Q: What chemical problem does this site pose?

A: The target, a TrkA family potassium uptake protein from a Dehalococcoidia bacterium, presents a mostly helical surface where greasy side chains lie among polar and acidic ones. A binder has to cover the former without stranding the latter. All structures and binding effects here are computed, not measured.

Q: The sequences, then, starting with the target: MVLTDRPILGPKHILIVGSGELGATTAKALVDQGNTVHVLDRTPGAFDRLPSGAVEEQRIIPVVGDGTSHDDLVRAGIREVDVFMSTMRNDSDNILSAQVAKHEFNVDVVVCRVDDPDLQSMYEELGLITIGATSLLVEVAVQTATA

And the starting minibinder, our first template: MDPDQRLYIYQTKLFARFLAEADSEADAKFLYKLSKRFLGFIDPDEYPDEYADAADIVQEIKEKYEAYQAQ

Predicted structure:
């Protein structure tokens, strides 16, 4: 007997800032679900973590730039995305880029990595969705992309 | 600019925008509490103009909160 499953909603456009282990792993999972993913990183070598087939097929679009720069976010396609995720190593950069995505670009779903619990608690009071662990971020990102 | 200072300075500008939407004493109190806290994070020696702008914002929020308390 097959239980009723809700079908995955149509493809989403996602911008991930950071192509470290968390960002690249999340990008792969989202692409495997049929989404288009832009990945923005200051360091071109960070894109080596991305699945080469998805990059070649333009399902993952790597963009070199600064995730805290308004102009670089626009170049990465922030005006066209449904979901934004910041996965950089610095909490303040992640929060800044997420706040810009939320309040300047009005992206529907904004999620950011924040490891410092004091910053996390403070920004959750301000309505920001924050995640402190790689596995938790991936889980929420997948659920968010299919809601 | 230091990433923490960039964030704190940006956040104080957002509080000014949030102030326009504050409709209650509780909202104004919350904004005042947080805006004072963030002002304290900004280094006035390194970023004097940004600190002065943030302090003006905190003062506006304080006045709105005090207006609710007087009702």
């Amino acid at each position: 007997m097959v239980l009723t499953d809700r079908p995955i909603l149509g493809p989403k456009h996602i911008l991930i800032v950071g192509s470290g282990e968390l960002g690249a792993t999340t990008a792969k999972a989202l692409v495997d679900q049929g989404n288009t993913v832009h990945v923005l990183d200051r360091t071109p070598g960070a894109f080596d973590r991305l699945p080469s087939g998805a990059v070649e097929e333009q399902r993952i679009i790597p963009v070199v730039g600064d995730g805290t720069s308004h102009d670089d976010l626009v170049r990465a396609g922030i005006r066209e995305v449904d979901v934004f995720m910041s996965t950089m190593r610095n909490d303040s950069d992640n929060i800044l880029s997420a706040q810009v995505a939320k309040h300047e670009f009005n992206v529907d779903v904004v999620v950011c990595r924040v490891d410092d619990p004091d910053l996390q608690s403070m920004y959750e009071e301000l309505g920001l969705i924050t995640i402190g662990a790689t596995s938790l971020l991936v889980e929420v990102a997948v659920q968010t992309a299919t809601a | 600019m230091d990433p923490d200072q960039r964030l704190y300075i940006y956040q104080t500008k957002l509080f000014a925008r949030f102030l326009a939407e504050a409709d209650s004493e509780a909202d104004a109190k919350f904004l005042y509490k947080l805006s004072k806290r963030f002002l304290g994070f900004i280094d006035p020696d390194e970023y004097p103009d940004e600190y002065a702008d943030a302090a003006d914002i905190v003062q506006e929020i304080k006045e709105k909160y005090e207006a609710y308390q007087a009702q």

Do L14T, F18L and F41H together strengthen the binder's predicted hold?

A: No, predicted binding gets far weaker, with no reliable placement. In the template, helix 1's Leu14 and Phe18 lie against target His103, Leu14 also meeting Gln99, while helix 2's Phe41 grazes Met122. Smaller side chains may leave His103 uncovered, but no edit is isolated.

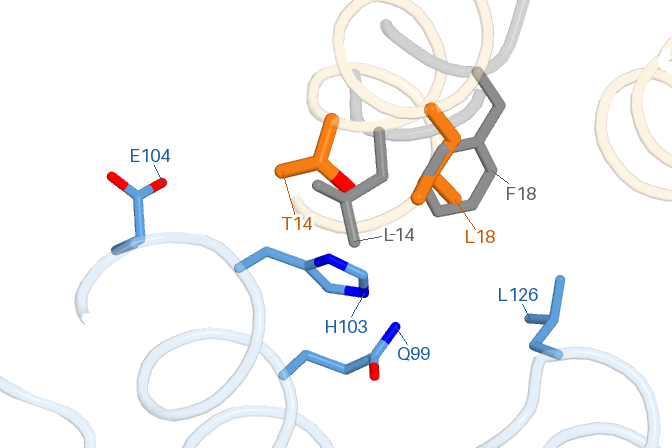
L14T and F18L near target Gln99 and His103, with old side chains gray, new ones orange and target residues blue. Only one of the repeated predictions is pictured each time, with dashes for its possible hydrogen bonds; only those that persist from model to model count as bonds in the text.

Q: Would one expect Y10R to bind less well than the template?

A: Yes, weaker binding is expected, and the pose becomes uncertain. Helix 1's Tyr10 covers target Leu96, Gln99 and Val100 and hydrogen-bonds to Glu104. Arginine could pair with that acid but probably cannot replace the ring.

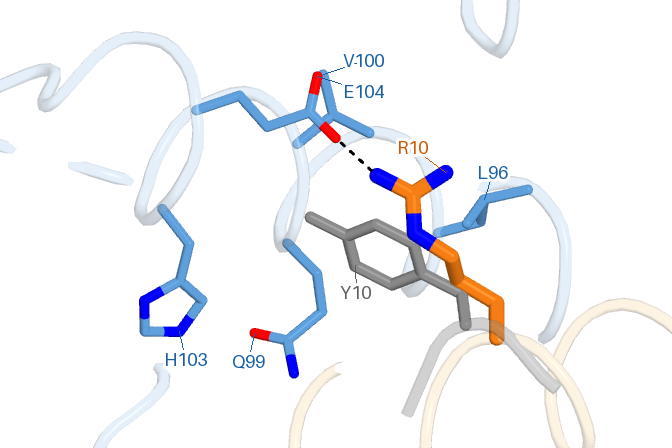
Y10R near target Leu96, Val100 and Glu104.

Q: Are R6K, F18Y and R37H likely to hurt the interaction?

A: Yes, they are predicted to hurt it. The template's Arg6, on helix 1, hydrogen-bonds to target Thr68 and touches Leu96; Phe18 meets His103, and helix 2's Arg37 brushes Met122. Without a dependable new pose, the cause stays open.

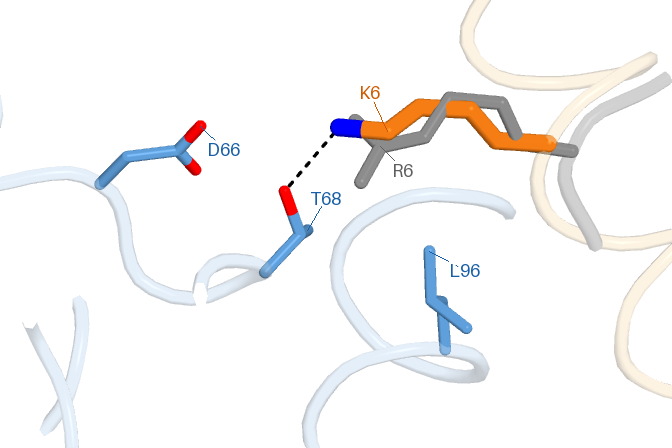
R6K near target Thr68 and Leu96.

Q: Do P3H, R6N and F18T improve binding?

A: No, modelled binding worsens. At the start of helix 1, His3 keeps proline's contact with target Asn90 and adds a hydrogen bond to Asp93. But Asn6 loses Thr68, Thr18 loses His103, and helix 2's Phe30 leaves Leu126, which together may outweigh that gain.

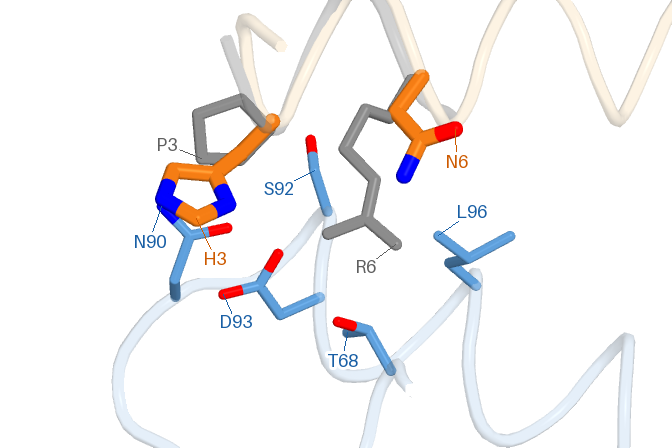
P3H and R6N near target Thr68, Asn90 and Asp93.

Q: Do L14S, R17Q and F30W tighten the hold?

A: No, predicted binding is much weaker, with no trustworthy pose. Serine removes most of Leu14's greasy bulk, glutamine cannot form the salt bridge from helix 1's Arg17 to target Glu104, and tryptophan enlarges the ring beside Leu126. Any could contribute.

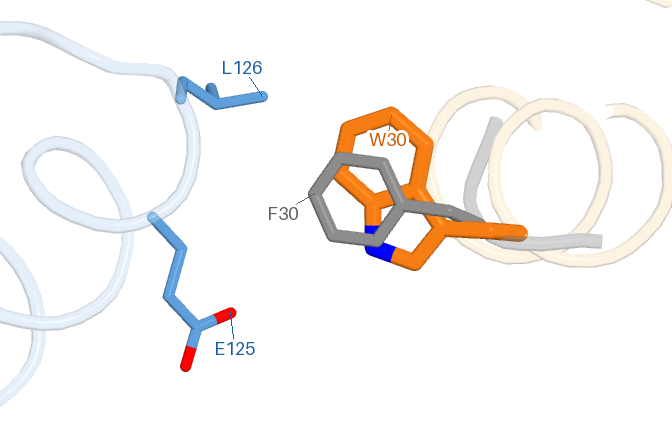
F30W near target Glu125 and Leu126.

Q: Should Q11N bind less well than the template?

A: Yes, much weaker binding is anticipated, and the placement becomes unclear. Helix 1's Gln11 hydrogen-bonds to target Gln99 and Tyr123. Asparagine offers the same amide one carbon shorter, so reach is probably what matters.

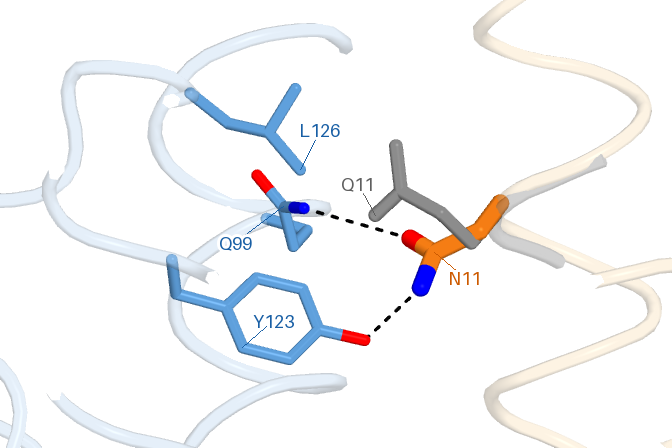
Q11N near target Gln99 and Tyr123.

Q: Is F18E likely to hurt?

A: No, the predicted interaction stays about the same. Glu18 gives up the ring's contact with target His103, and binder Phe30 loses Leu126. The ring at 18 therefore seems dispensable in this template.

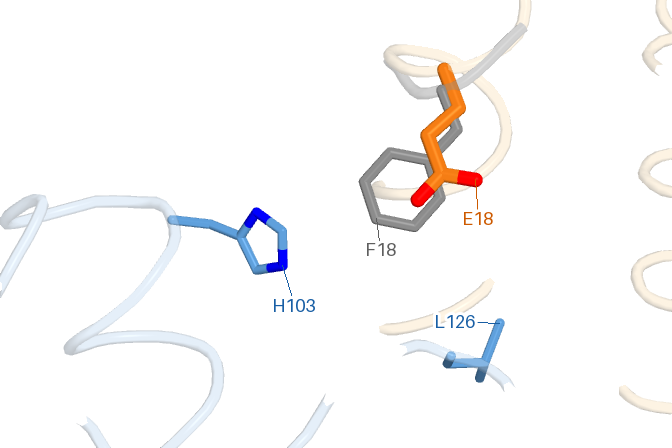
F18E near target His103 and Leu126.

Q: Do P3S, D4L and L34Q improve binding?

A: Yes, in the prediction, and this becomes the template. Ser3 trades contact with target Asn90 for a hydrogen bond to Asp93, while Leu4 forfeits aspartate's bond to Ser92. On helix 2, Gln34 retains Leu126 and bonds to Glu125, and Arg37 engages Ser121 and Glu125. These polar pairings may offset the binder's lost packing against Tyr123 and Arg17's lost bond to His103.

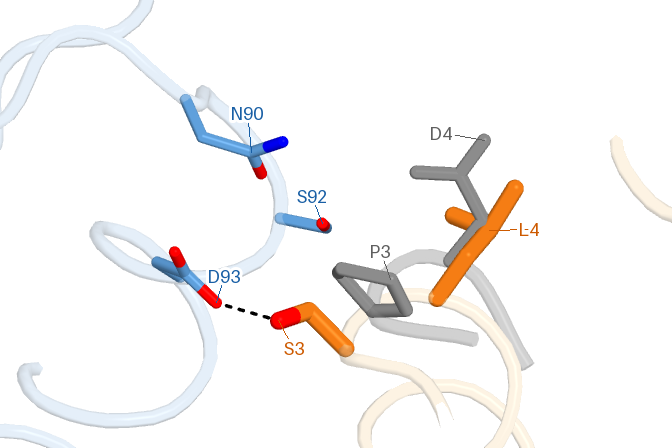
P3S and D4L near target Asn90, Ser92 and Asp93.

Q: Does Q34N strengthen the hold?

A: Yes, predicted binding strengthens, and Asn34 is carried forward. It keeps target Leu126 but drops the Glu125 hydrogen bond. Binder Leu4 now meets Leu119, Leu7 regains Tyr123, and Ser3 switches from Asp93 to Ser92, although bonds to Tyr123 and Ser121 vanish. The shorter amide may let the helices settle better.

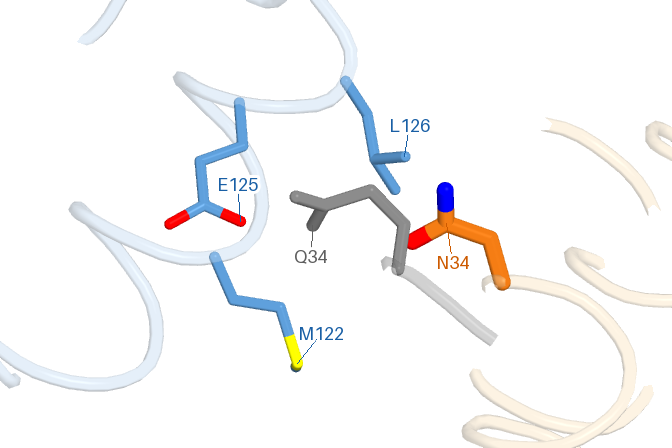
Q34N near target Glu125 and Leu126.

Q: Would one anticipate weaker binding with L7Y, L14S and F38I?

A: Yes, far weaker binding is predicted, without a convincing pose. Helix 1's Leu7 nestles among target Ser92, Ile95, Leu96 and Tyr123, where tyrosine may be too bulky. Leu14 also shrinks, and helix 2 loses Phe38's ring over Met122, Tyr123 and Leu126.

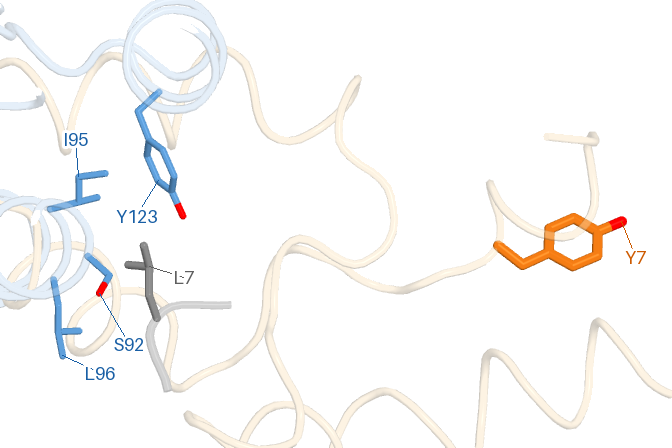
L7Y, laid onto the earlier design's pose, near target Ile95, Leu96 and Tyr123.

Q: Are L7F, L14I and F30Y likely to hurt?

A: Yes, the predicted damage is large, and no pose is reliable. All three remain largely greasy, so shape may be the issue: a ring replaces Leu7, and isoleucine branches closer to the backbone than Leu14. Tyr30 also adds a hydroxyl where phenylalanine met target Leu126.

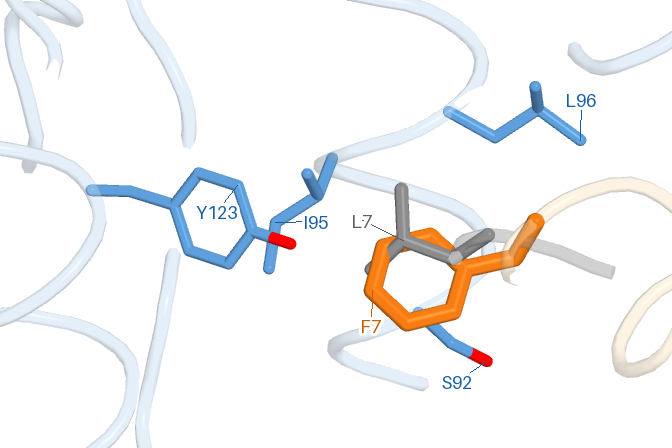
L7F near target Ile95, Leu96 and Tyr123.

Q: Do R6K, N34Q and F38L improve binding?

A: No, computed binding is worse. Lys6 keeps target Leu96 but loses Thr68, and Gln34 recovers its Glu125 bond. Leu38 only skims Met122 and Tyr123, suggesting thinner cover than the ring gave. Gln34 was already less favored than asparagine, so the cost may be shared.

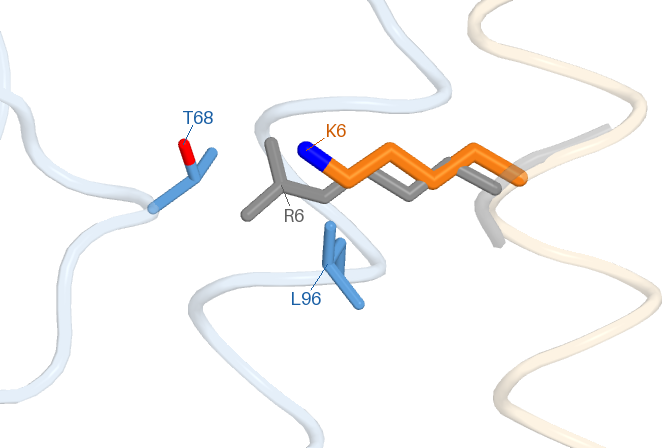
R6K near target Thr68 and Leu96.

Q: Do R6F, L7Y and Y10Q firm up the hold?

A: No, predicted binding falls sharply, leaving the pose undetermined. All three positions face target Leu96. Phe6 cannot hydrogen-bond to Thr68, Tyr7 may crowd its niche, and Gln10 lacks the ring that covered Val100.

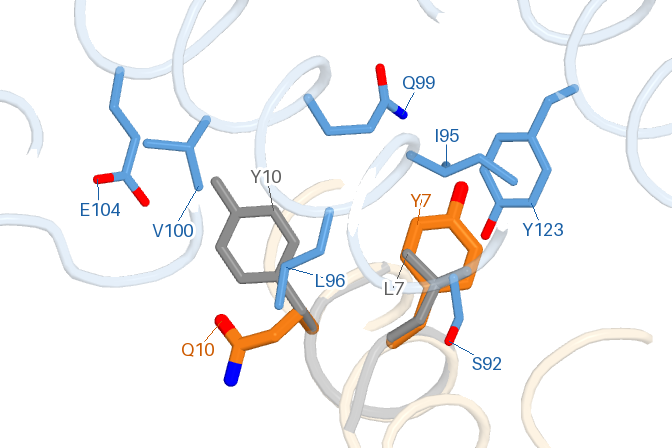
L7Y and Y10Q, laid onto the earlier design's pose, near target Leu96, Val100 and Tyr123.

Q: Would L14F, F30L and R37H be expected to bind less well?

A: Yes, much weaker binding is expected. Phe14 keeps target His103 but loses Gln99, and binder Phe18 leaves His103. Leu30 and Asn34 both let go of Leu126, and His37 gives up the Glu125 salt bridge. New hydrogen bonds to Ser92 and Tyr123 apparently cannot compensate.

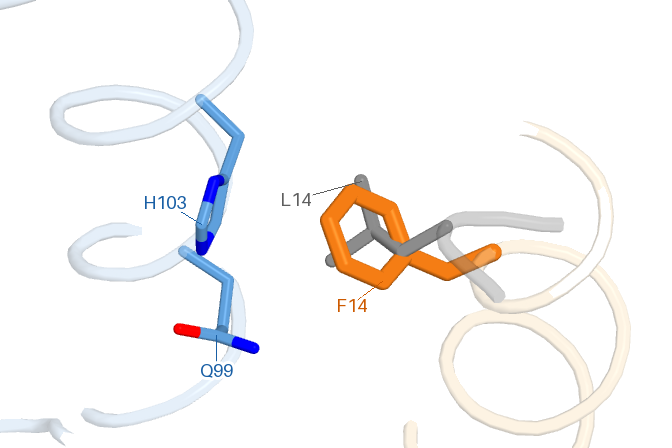
L14F near target Gln99 and His103.

Q: Are S3P, R6K and F18W likely to hurt?

A: No, predicted binding is about unchanged, and the template stays. Pro3 swaps a bond to target Ser92 for contact with Asn90 and Asp93, Lys6 loses Thr68, and Trp18 still meets His103. Binder Arg17's salt bridge to Glu104 and Gln11's bond to Tyr123 return, perhaps balancing the losses.

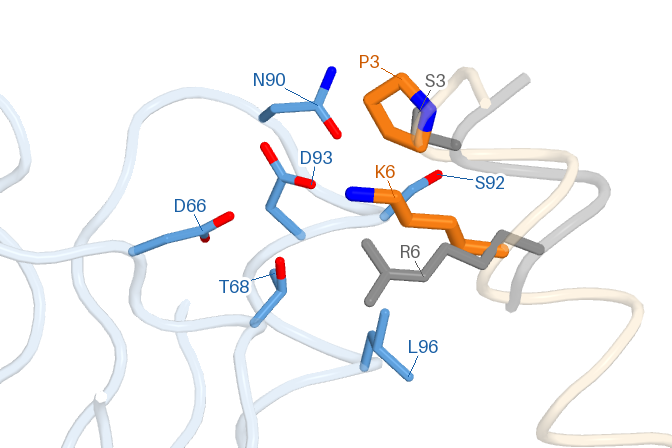
R6K and S3P near target Thr68, Asn90 and Asp93.

Q: Do L4D, R6K and K13E improve binding?

A: Yes, by prediction, giving a new template. Asp4 exchanges contact with target Leu119 for a hydrogen bond to Ser92. Lys6 keeps only Leu96, and position 13, on helix 1, has no steady contact before or after. Binder Ser3 returns to Asp93, Gln11 bonds to Tyr123 and Arg17 pairs with Glu104, while Leu7 and Phe38 lose Tyr123. The polar gains may explain it, but no single edit earns the credit.

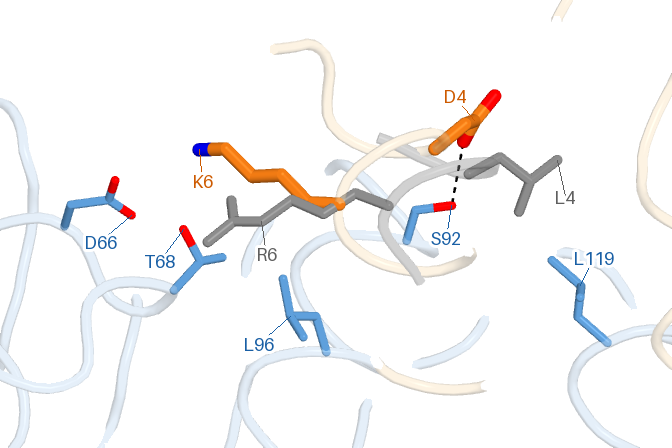
R6K and L4D near target Thr68, Ser92 and Leu119.

Q: Which design comes out best overall?

A: That one, carrying P3S, R6K, K13E and L34N relative to the start. It is predicted to bind far better, with a confidently modelled interface: MDSDQKLYIYQTELFARFLAEADSEADAKFLYKNSKRFLGFIDPDEYPDEYADAADIVQEIKEKYEAYQAQ

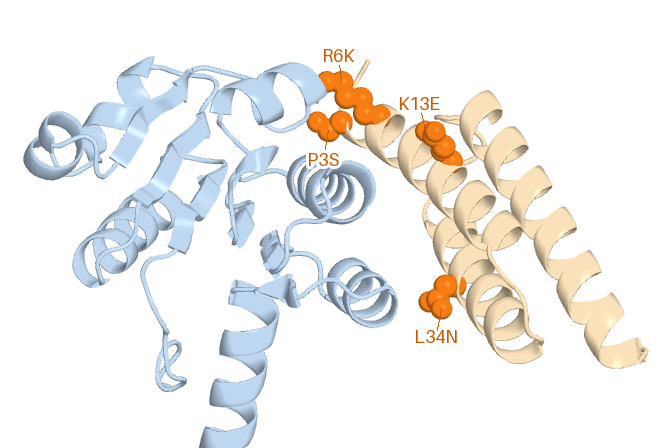
The final complex, target pale blue and binder pale orange, with side chains that differ from the start as orange spheres.

Q: What does this target want from a binder?

A: On helix 1, the predictions favor Tyr10's ring over target Leu96 and Val100, and Gln11's full reach to Gln99 and Tyr123. Leucine seems to suit 7 and 14, though neither was changed alone. Around them, binder Ser3, Asp4 and Arg17 supply polar partners for target Asp93, Ser92 and Glu104.

On helix 2, they favor asparagine over glutamine at 34. The best design also sets Phe30 against target Leu126, Phe38 and Phe41 against Met122, and the positive charges of Lys33 and Arg37 beside Glu125.

Binder position 18 looks tolerant, and Arg6's bonds to target Thr68 appear expendable. The predictions argue against shortening Gln11 or putting arginine at 10 and, more tentatively, against rings at 7, replacing Leu14 or shrinking Phe38.